The starting design is a 113-residue nanobody that sits against a mostly helical face of its target, a DprA winged helix domain-containing protein from an unclassified Boseongicola.

Target sequence: MDALDALEIATAYLRAAAPEFTVKDFSMNTGLNLDLATVTLDALASIGALEAGVGKGWDRSYVIKNRPSQRHGSF

Starting nanobody: QVQLQESGGGLVQPGGSLRLSCAASGTDKILTSMGWYRQAPGKERELVASIFNYPGTNYAESVEGRFTISRDNVKNTLYLQMNSLKPEDTAMYYCRDYVRGSWGQGTQVTVSS

Structure prediction before any mutation:
Amino acid sequence: MDALDALEIATAYLRAAAPEFTVKDFSMNTGLNLDLATVTLDALASIGALEAGVGKGWDRSYVIKNRPSQRHGSF
Amino acid sequence: QVQLQESGGGLVQPGGSLRLSCAASGTDKILTSMGWYRQAPGKERELVASIFNYPGTNYAESVEGRFTISRDNVKNTLYLQMNSLKPEDTAMYYCRDYVRGSWGQGTQVTVSS
């Protein structure tokens, strides 16, 4: 699984996700392991699509700031 | 390991309906988070609909209100109900298992007047 494939799957999940979710929720639905899930979600937070919450590992939470759109090819 | 096979495509008039099926087989065939994609000639493959365990489903804007994604976990089959079909829906339709990274081979949908 490369970074582009991970972002495509993350994009599909974030279009449907609850406004706040954990790394565990994300990983269970996408199949990304803890490390790749965390790197992917932190990258999305760094561009402002998500806001990282508190917690570590599986319990770390994120809040969606900008849901992805297919029309733009970006978040 | 999972193998995915789409069926149910065909030729239909505008305003018509089709139901696509995606049957999972193999040693690890229990459906997980899944999606339907489509690709028209000369275009990039695009997401049509996704189904996740928690929080549910999403749809491309162009199909919302017309298409419904669903699944039968007893039969390990994903469905796409397509209503009010338009010529713009003409494409090869593929199913995808997100967790396993598997794709189906596709089924052709052609909507012509």
């Amino acid at each position: 699984m490369d970074a582009l494939d991970a972002l495509e799957i993350a994009t599909a999940y974030l279009r449907a996700a609850a406004p706040e979710f954990t790394v565990k929720d994300f990983s269970m639905n996408t199949g990304l392991n803890l490390d790749l899930a965390t790197v992917t979600l932190d990258a999305l937070a760094s561009i402002g699509a998500l806001e990282a919450g508190v917690g570590k590992g599986w319990d770390r939470s994120y809040v969606i700031k900008n849901r992805p759109s297919q029309r733009h090819g970006s978040f | 390991q999972v193998q995915l096979q789409e069926s149910g495509g065909g030729l239909v008039q505008p305003g018509g309906s089709l139901r696509l099926s995606c049957a999972a087989s193999g040693t690890d065939k229990i459906l997980t988070s899944m999606g339907w994609y489509r690709q028209a000639p000369g275009k990039e493959r695009e997401l049509v609909a996704s189904i996740f365990n928690y929080p549910g489903t999403n749809y491309a804007e162009s199909v919302e209100g017309r298409f419904t994604i669903s699944r039968d976990n007893v039969k390990n089959t994903l469905y796409l109900q397509m209503n009010s079909l338009k010529p713009e829906d003409t494409a090869m339709y593929y199913c995808r298992d997100y967790v396993r990274g598997s794709w189906g081979q596709g089924t052709q949908v052609t909507v012509s007047s």

In the binder's CDR2 loop, F52 and P55 together cover target A12, Y13, A16 and A17, while N58 and the backbone of Y59 hydrogen-bond to target R15. Binder S33 and N53 hydrogen-bond to target N29, and framework L47 rests on target A12. CDR3 reaches target D5, E8, I9 and G31.

Nothing here is measured in a lab: structures and outcomes alike come from computational prediction. Each mutant is made from, and compared with, the best binder so far, called the incumbent.

## Mutant 1: R96->Q

Binder R96, in CDR3, forms salt bridges with target D5 and E8 and lies against target I9. Once R96->Q is introduced, the predicted interaction weakens, and the starting design stays. The mutant cannot be placed reliably on the target. Glutamine is neutral, so the likely cost is the lost charge pairing with this acidic patch.

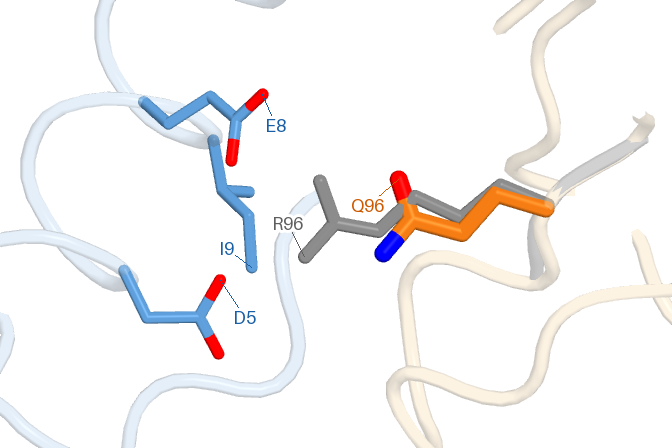
R96->Q laid onto the earlier pose near target D5, E8 and I9, with the old side chain gray, the new one orange and target residues blue. These views use one predicted model apiece and draw its polar contacts as dashes; some don't hold up in repeat predictions, and the text doesn't count them.

## Mutant 2: N58->V and Y98->F

In CDR2, N58 hydrogen-bonds to the target's R15 and A12 backbone and touches its A16. In CDR3, Y98 leans on target I9. This pair improves predicted binding and becomes the incumbent.

V58 packs against target A12 and R15, and F98 stays on target I9. Binder L47 gains packing and a backbone hydrogen bond with target E8, while R96 lets go of target E8 and I9. Shedding polar groups may suit this rather nonpolar surface, but neither mutation can be credited alone.

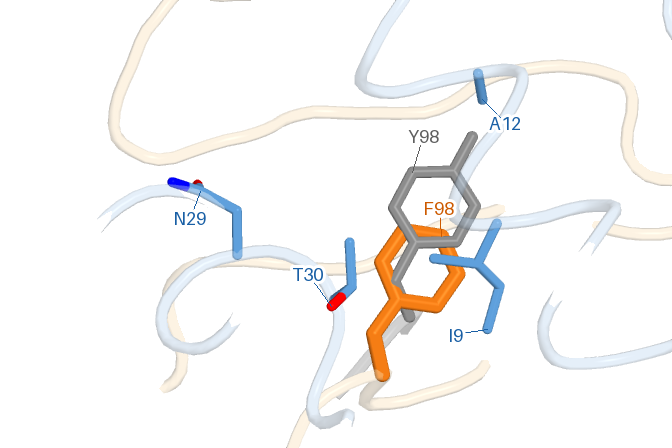
Y98->F with target I9, A12, N29 and T30.

## Mutant 3: F52->K

The CDR2 residue F52 sits against target A12, Y13 and N29. With F52->K introduced, predicted affinity falls sharply, and no dependable binding pose emerges. Lysine presumably brings a charge into a sheltered spot while removing a broad nonpolar surface.

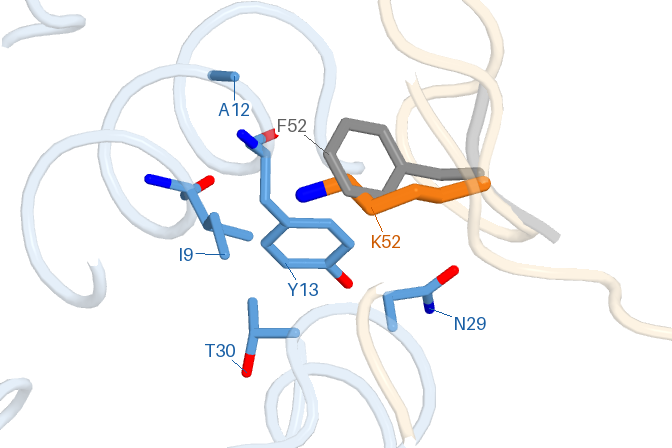
F52->K laid onto the earlier pose, with target I9, A12, Y13, N29 and T30.

## Mutant 4: R96->P and V99->I

In the incumbent's CDR3, R96 pairs with target D5, and V99 grazes target M28 and G31. Together, R96->P and V99->I are expected to impair binding severely, and the mutant's placement is uncertain. Proline removes the charge and may distort the base of the loop, though the isoleucine could share the blame.

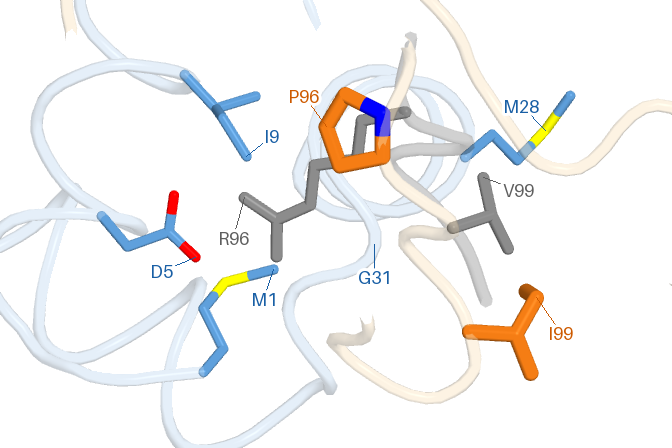
R96->P and V99->I laid onto the earlier pose, with target M1, D5, I9, M28 and G31.

## Mutant 5: F98->G

The ring of binder F98 covers target I9. When F98->G is tried, modelled binding drops steeply, leaving no trustworthy contacts to inspect. Glycine has no side chain, so it probably uncovers the isoleucine and loosens CDR3 as well.

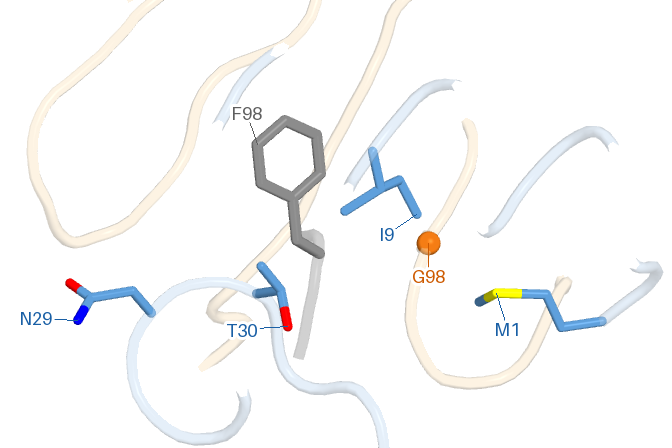
F98->G with target M1, I9, N29 and T30.

## Mutant 6: T32->N

T32, in CDR1, has no consistent contact with the target. Once T32->N is introduced, the predicted interaction persists essentially unaltered, and the mutation is not kept. Asparagine finds no lasting partner either, which likely explains why this polar swap matters so little.

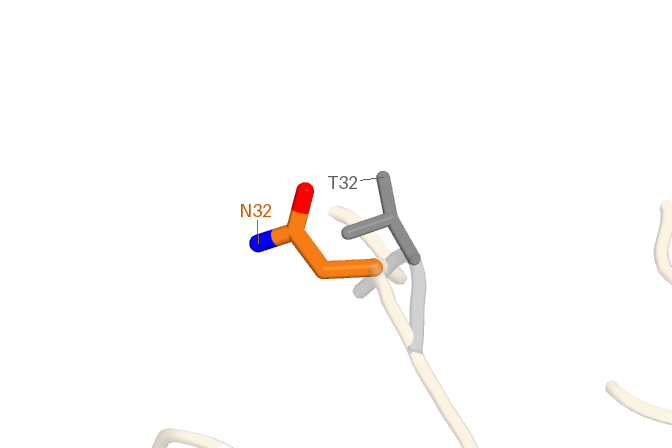
T32->N, with no target residue close enough to be drawn.

## Mutant 7: S50->T and N53->S

Within CDR2, S50 brushes target A12, and N53 hydrogen-bonds through its backbone to target N29. What this mutant does to predicted binding is essentially nothing, so the incumbent stands.

T50 still only brushes target A12, S53 keeps a faint contact with target N29, and binder Y54 gains packing on target A18. Either the lost hydrogen bond is worth little or the small changes offset one another.

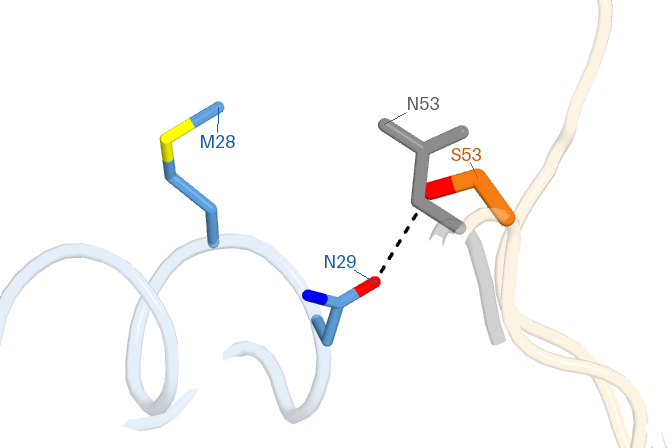
N53->S with target M28 and N29.

## Mutant 8: F52->V

Here a small branched side chain replaces the binder ring that meets target A12, Y13 and N29. With F52->V introduced, computed affinity falls a long way, and the pose is unresolved. Being nonpolar is apparently not enough: valine is probably too short to span these residues.

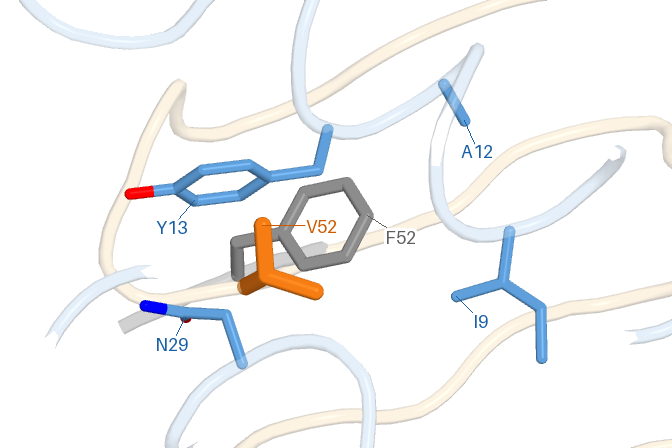
F52->V laid onto the earlier pose, with target I9, A12, Y13 and N29.

## Mutant 9: F52->H

Histidine offers target A12, Y13 and N29 a different flat ring in place of binder F52. F52->H is predicted to impair binding greatly, again without a reliable pose. Histidine is smaller and more polar than phenylalanine. Taken with lysine and valine, it suggests that this position needs both bulk and a nonpolar face.

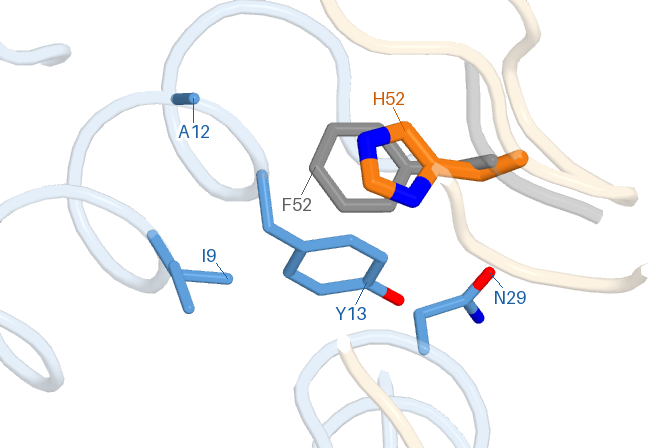
F52->H laid onto the earlier pose, with target I9, A12, Y13 and N29.

## Mutant 10: F98->L

This mutation exchanges the binder's aromatic contact with target I9 for an aliphatic one. When F98->L is tried, modelled binding drops, though less than with glycine. The new contacts cannot be read with confidence. Leucine plausibly replaces some of the ring's hydrophobic bulk without matching its reach or flat shape.

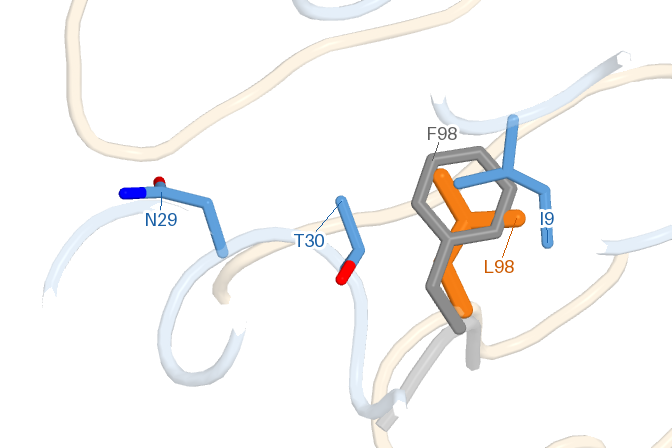
F98->L with target I9, N29 and T30.

## Mutant 11: S50->F

Binder S50 makes only glancing contact with target A12. Once S50->F is introduced, the predicted interaction weakens drastically, and no convincing complex forms. Since threonine is tolerated here in mutant 7, the likely problem is size. A light contact need not mean that there is room for a ring.

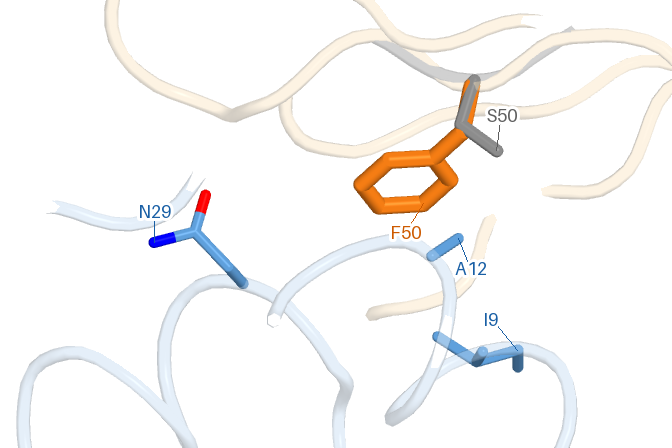
S50->F laid onto the earlier pose, with target I9, A12 and N29.

## Mutant 12: P55->Y and F98->M

In CDR2, P55 nestles against target Y13, A16 and A17, while F98 in CDR3 covers target I9. Relative to the incumbent, this mutant greatly reduces predicted binding, and its position on the target is unclear. Tyrosine may disturb a compact turn, and flexible methionine may pack less well than a ring, but the two effects cannot be separated.

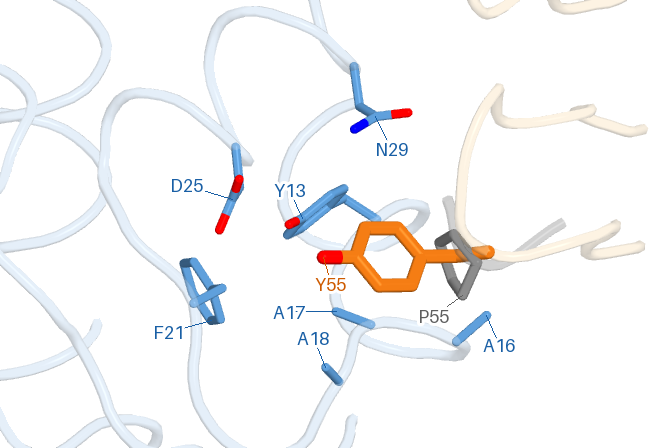
P55->Y with target residues including Y13, A16, A17 and A18.

## Mutant 13: G101->D

G101, in CDR3, has no stable partner on the target. With G101->D introduced, predicted affinity rises substantially, and this mutant becomes the incumbent.

D101 packs against target M1 and hydrogen-bonds to its backbone. Framework R45 gains a salt bridge with target D5, binder F52 reaches target I9, and binder Y54 meets target Y13. Meanwhile, binder S33 and F52 give up contacts with target N29. The aspartate probably anchors the start of the target chain and lets the binder settle differently.

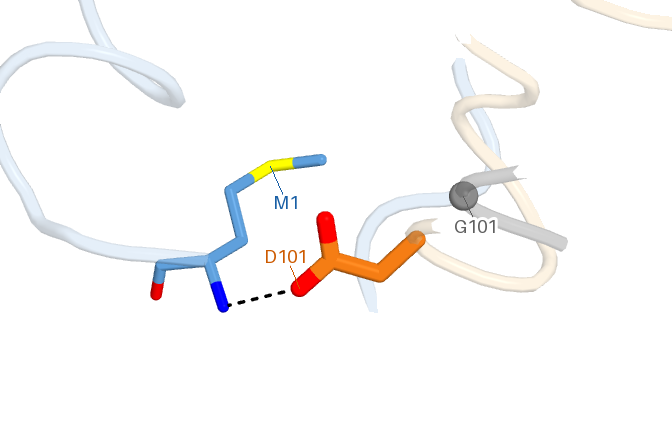
G101->D with target M1.

## Mutant 14: G56->L

G56 follows P55 in CDR2 and makes no regular contact with the target. G56->L is expected to impair binding heavily, and it is discarded.

L56 touches target A16, and binder S33, F52 and N53 regain contacts with target N29. However, binder R45, L47 and Y54 lose their holds on target D5, I9 and Y13, respectively. Leucine's bulk, or the loss of glycine's backbone freedom, seems to shift the binder at a cost greater than the local gain.

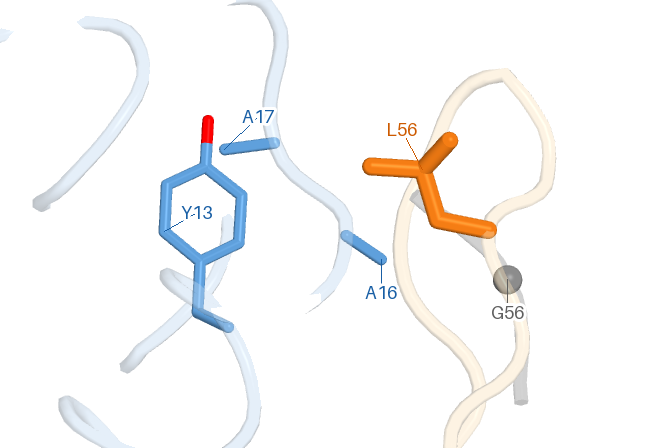
G56->L with target Y13, A16 and A17.

## Mutant 15: P55->G and F98->Y

Binder P55 still lies on target Y13, A16 and A17, and F98 on target I9. When P55->G and F98->Y are tried together, modelled binding drops sharply, and the incumbent stays.

G55 has no lasting contact, while Y98 still meets target I9. Binder L47 and F52 both leave that isoleucine, and L47 loses its hydrogen bond to target E8. Binder F52 now touches target N29, and N53 hydrogen-bonds to target M28 and N29. Poorer burial of target I9 may explain the loss, though either mutation could cause it.

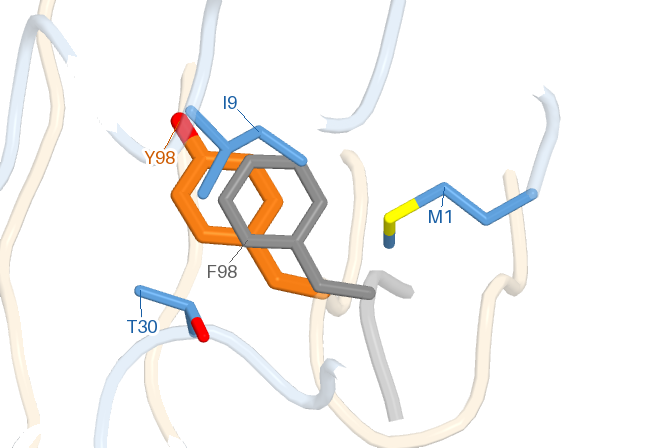
F98->Y with target M1, I9 and T30.

## Mutant 16: V99->R

V99, in CDR3, now rests against G31 in a target loop. Once V99->R is introduced, the predicted interaction strengthens, giving a new incumbent. R99 rests on the same glycine and forms no new salt bridge, so the contacts do not explain the gain.

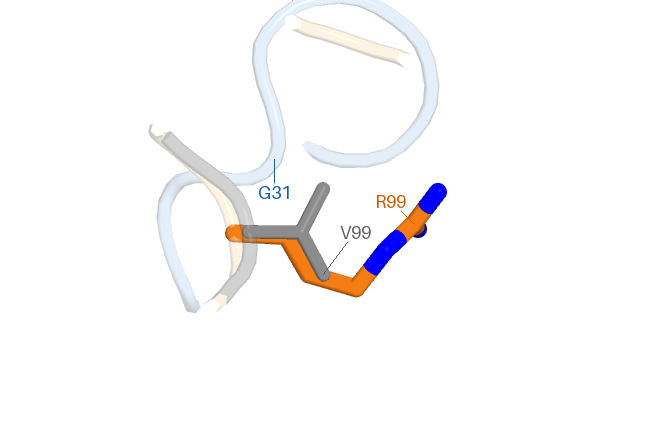
V99->R with target G31.

## Mutant 17: Y54->D and P55->G

In CDR2, Y54 lies against target Y13, A17 and N29 and hydrogen-bonds to the backbone of target A18. Its neighbour P55 covers target Y13, A16 and A17. The effect of this pair on predicted binding is essentially nothing, and it is not carried forward.

D54 touches target N29 and makes a backbone hydrogen bond to it, while G55 has no steady partner. Binder S33 moves its hydrogen bond from the backbone of target N29 to that of T30, binder F52 trades target I9 for N29, and binder N53 bonds to the backbone of target M28. These contacts may compensate for the lost packing, so proline appears dispensable in at least this setting.

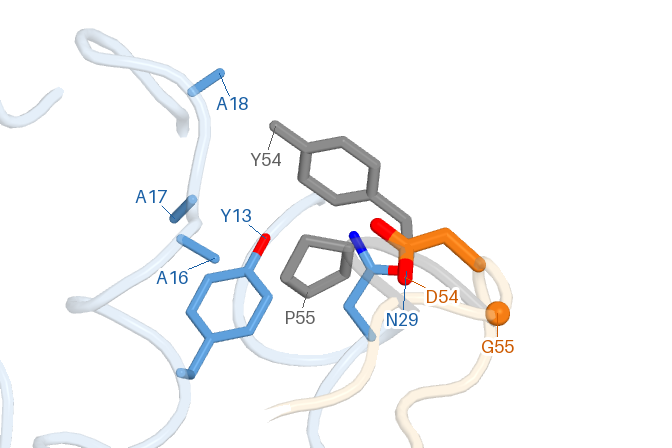
Y54->D and P55->G with target Y13, A16, A17, A18 and N29.

## What this target wants

The best design is mutant 16, which carries N58->V, Y98->F, V99->R and G101->D. It is predicted to bind far better than the start, with a confidently modelled interface.

Final sequence: QVQLQESGGGLVQPGGSLRLSCAASGTDKILTSMGWYRQAPGKERELVASIFNYPGTVYAESVEGRFTISRDNVKNTLYLQMNSLKPEDTAMYYCRDFRRDSWGQGTQVTVSS

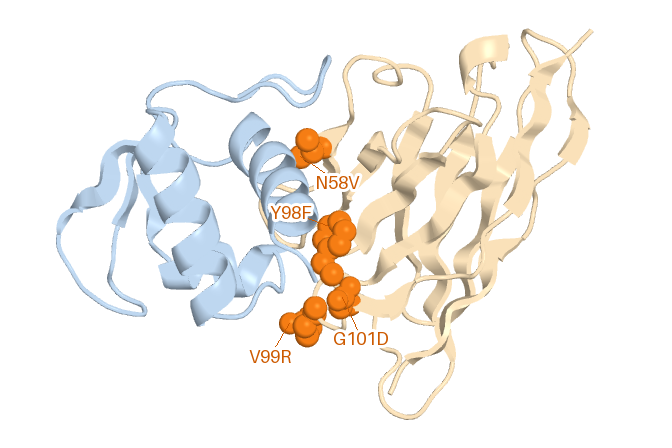
The whole final complex, with the target pale blue, the binder pale orange and side chains that differ from the start as orange spheres.

The predictions favor a nonpolar core over target I9, A12 and Y13, carried by phenylalanines at binder positions 52 and 98 and supported by L47. Valine at 58 fits alongside, although its benefit is seen only together with F98. Binder Y54 and P55 extend the packing toward target A17, but can be replaced as a pair.

Around that core, the predictions favor complementary polar groups. Binder R96 and R45 pair with target D5, binder E61 and E64 pair with target R71 and R15, respectively, and binder D101 holds target M1. That aspartate gives the largest predicted gain, and arginine at 99 also helps, for reasons that remain unclear.

The predictions disfavor smaller or more polar replacements for binder F52, loss of the ring at 98, loss of the charge at 96, and bulky side chains at 50 or 56. A new contact appears to help only when the rest of the interface can accommodate it.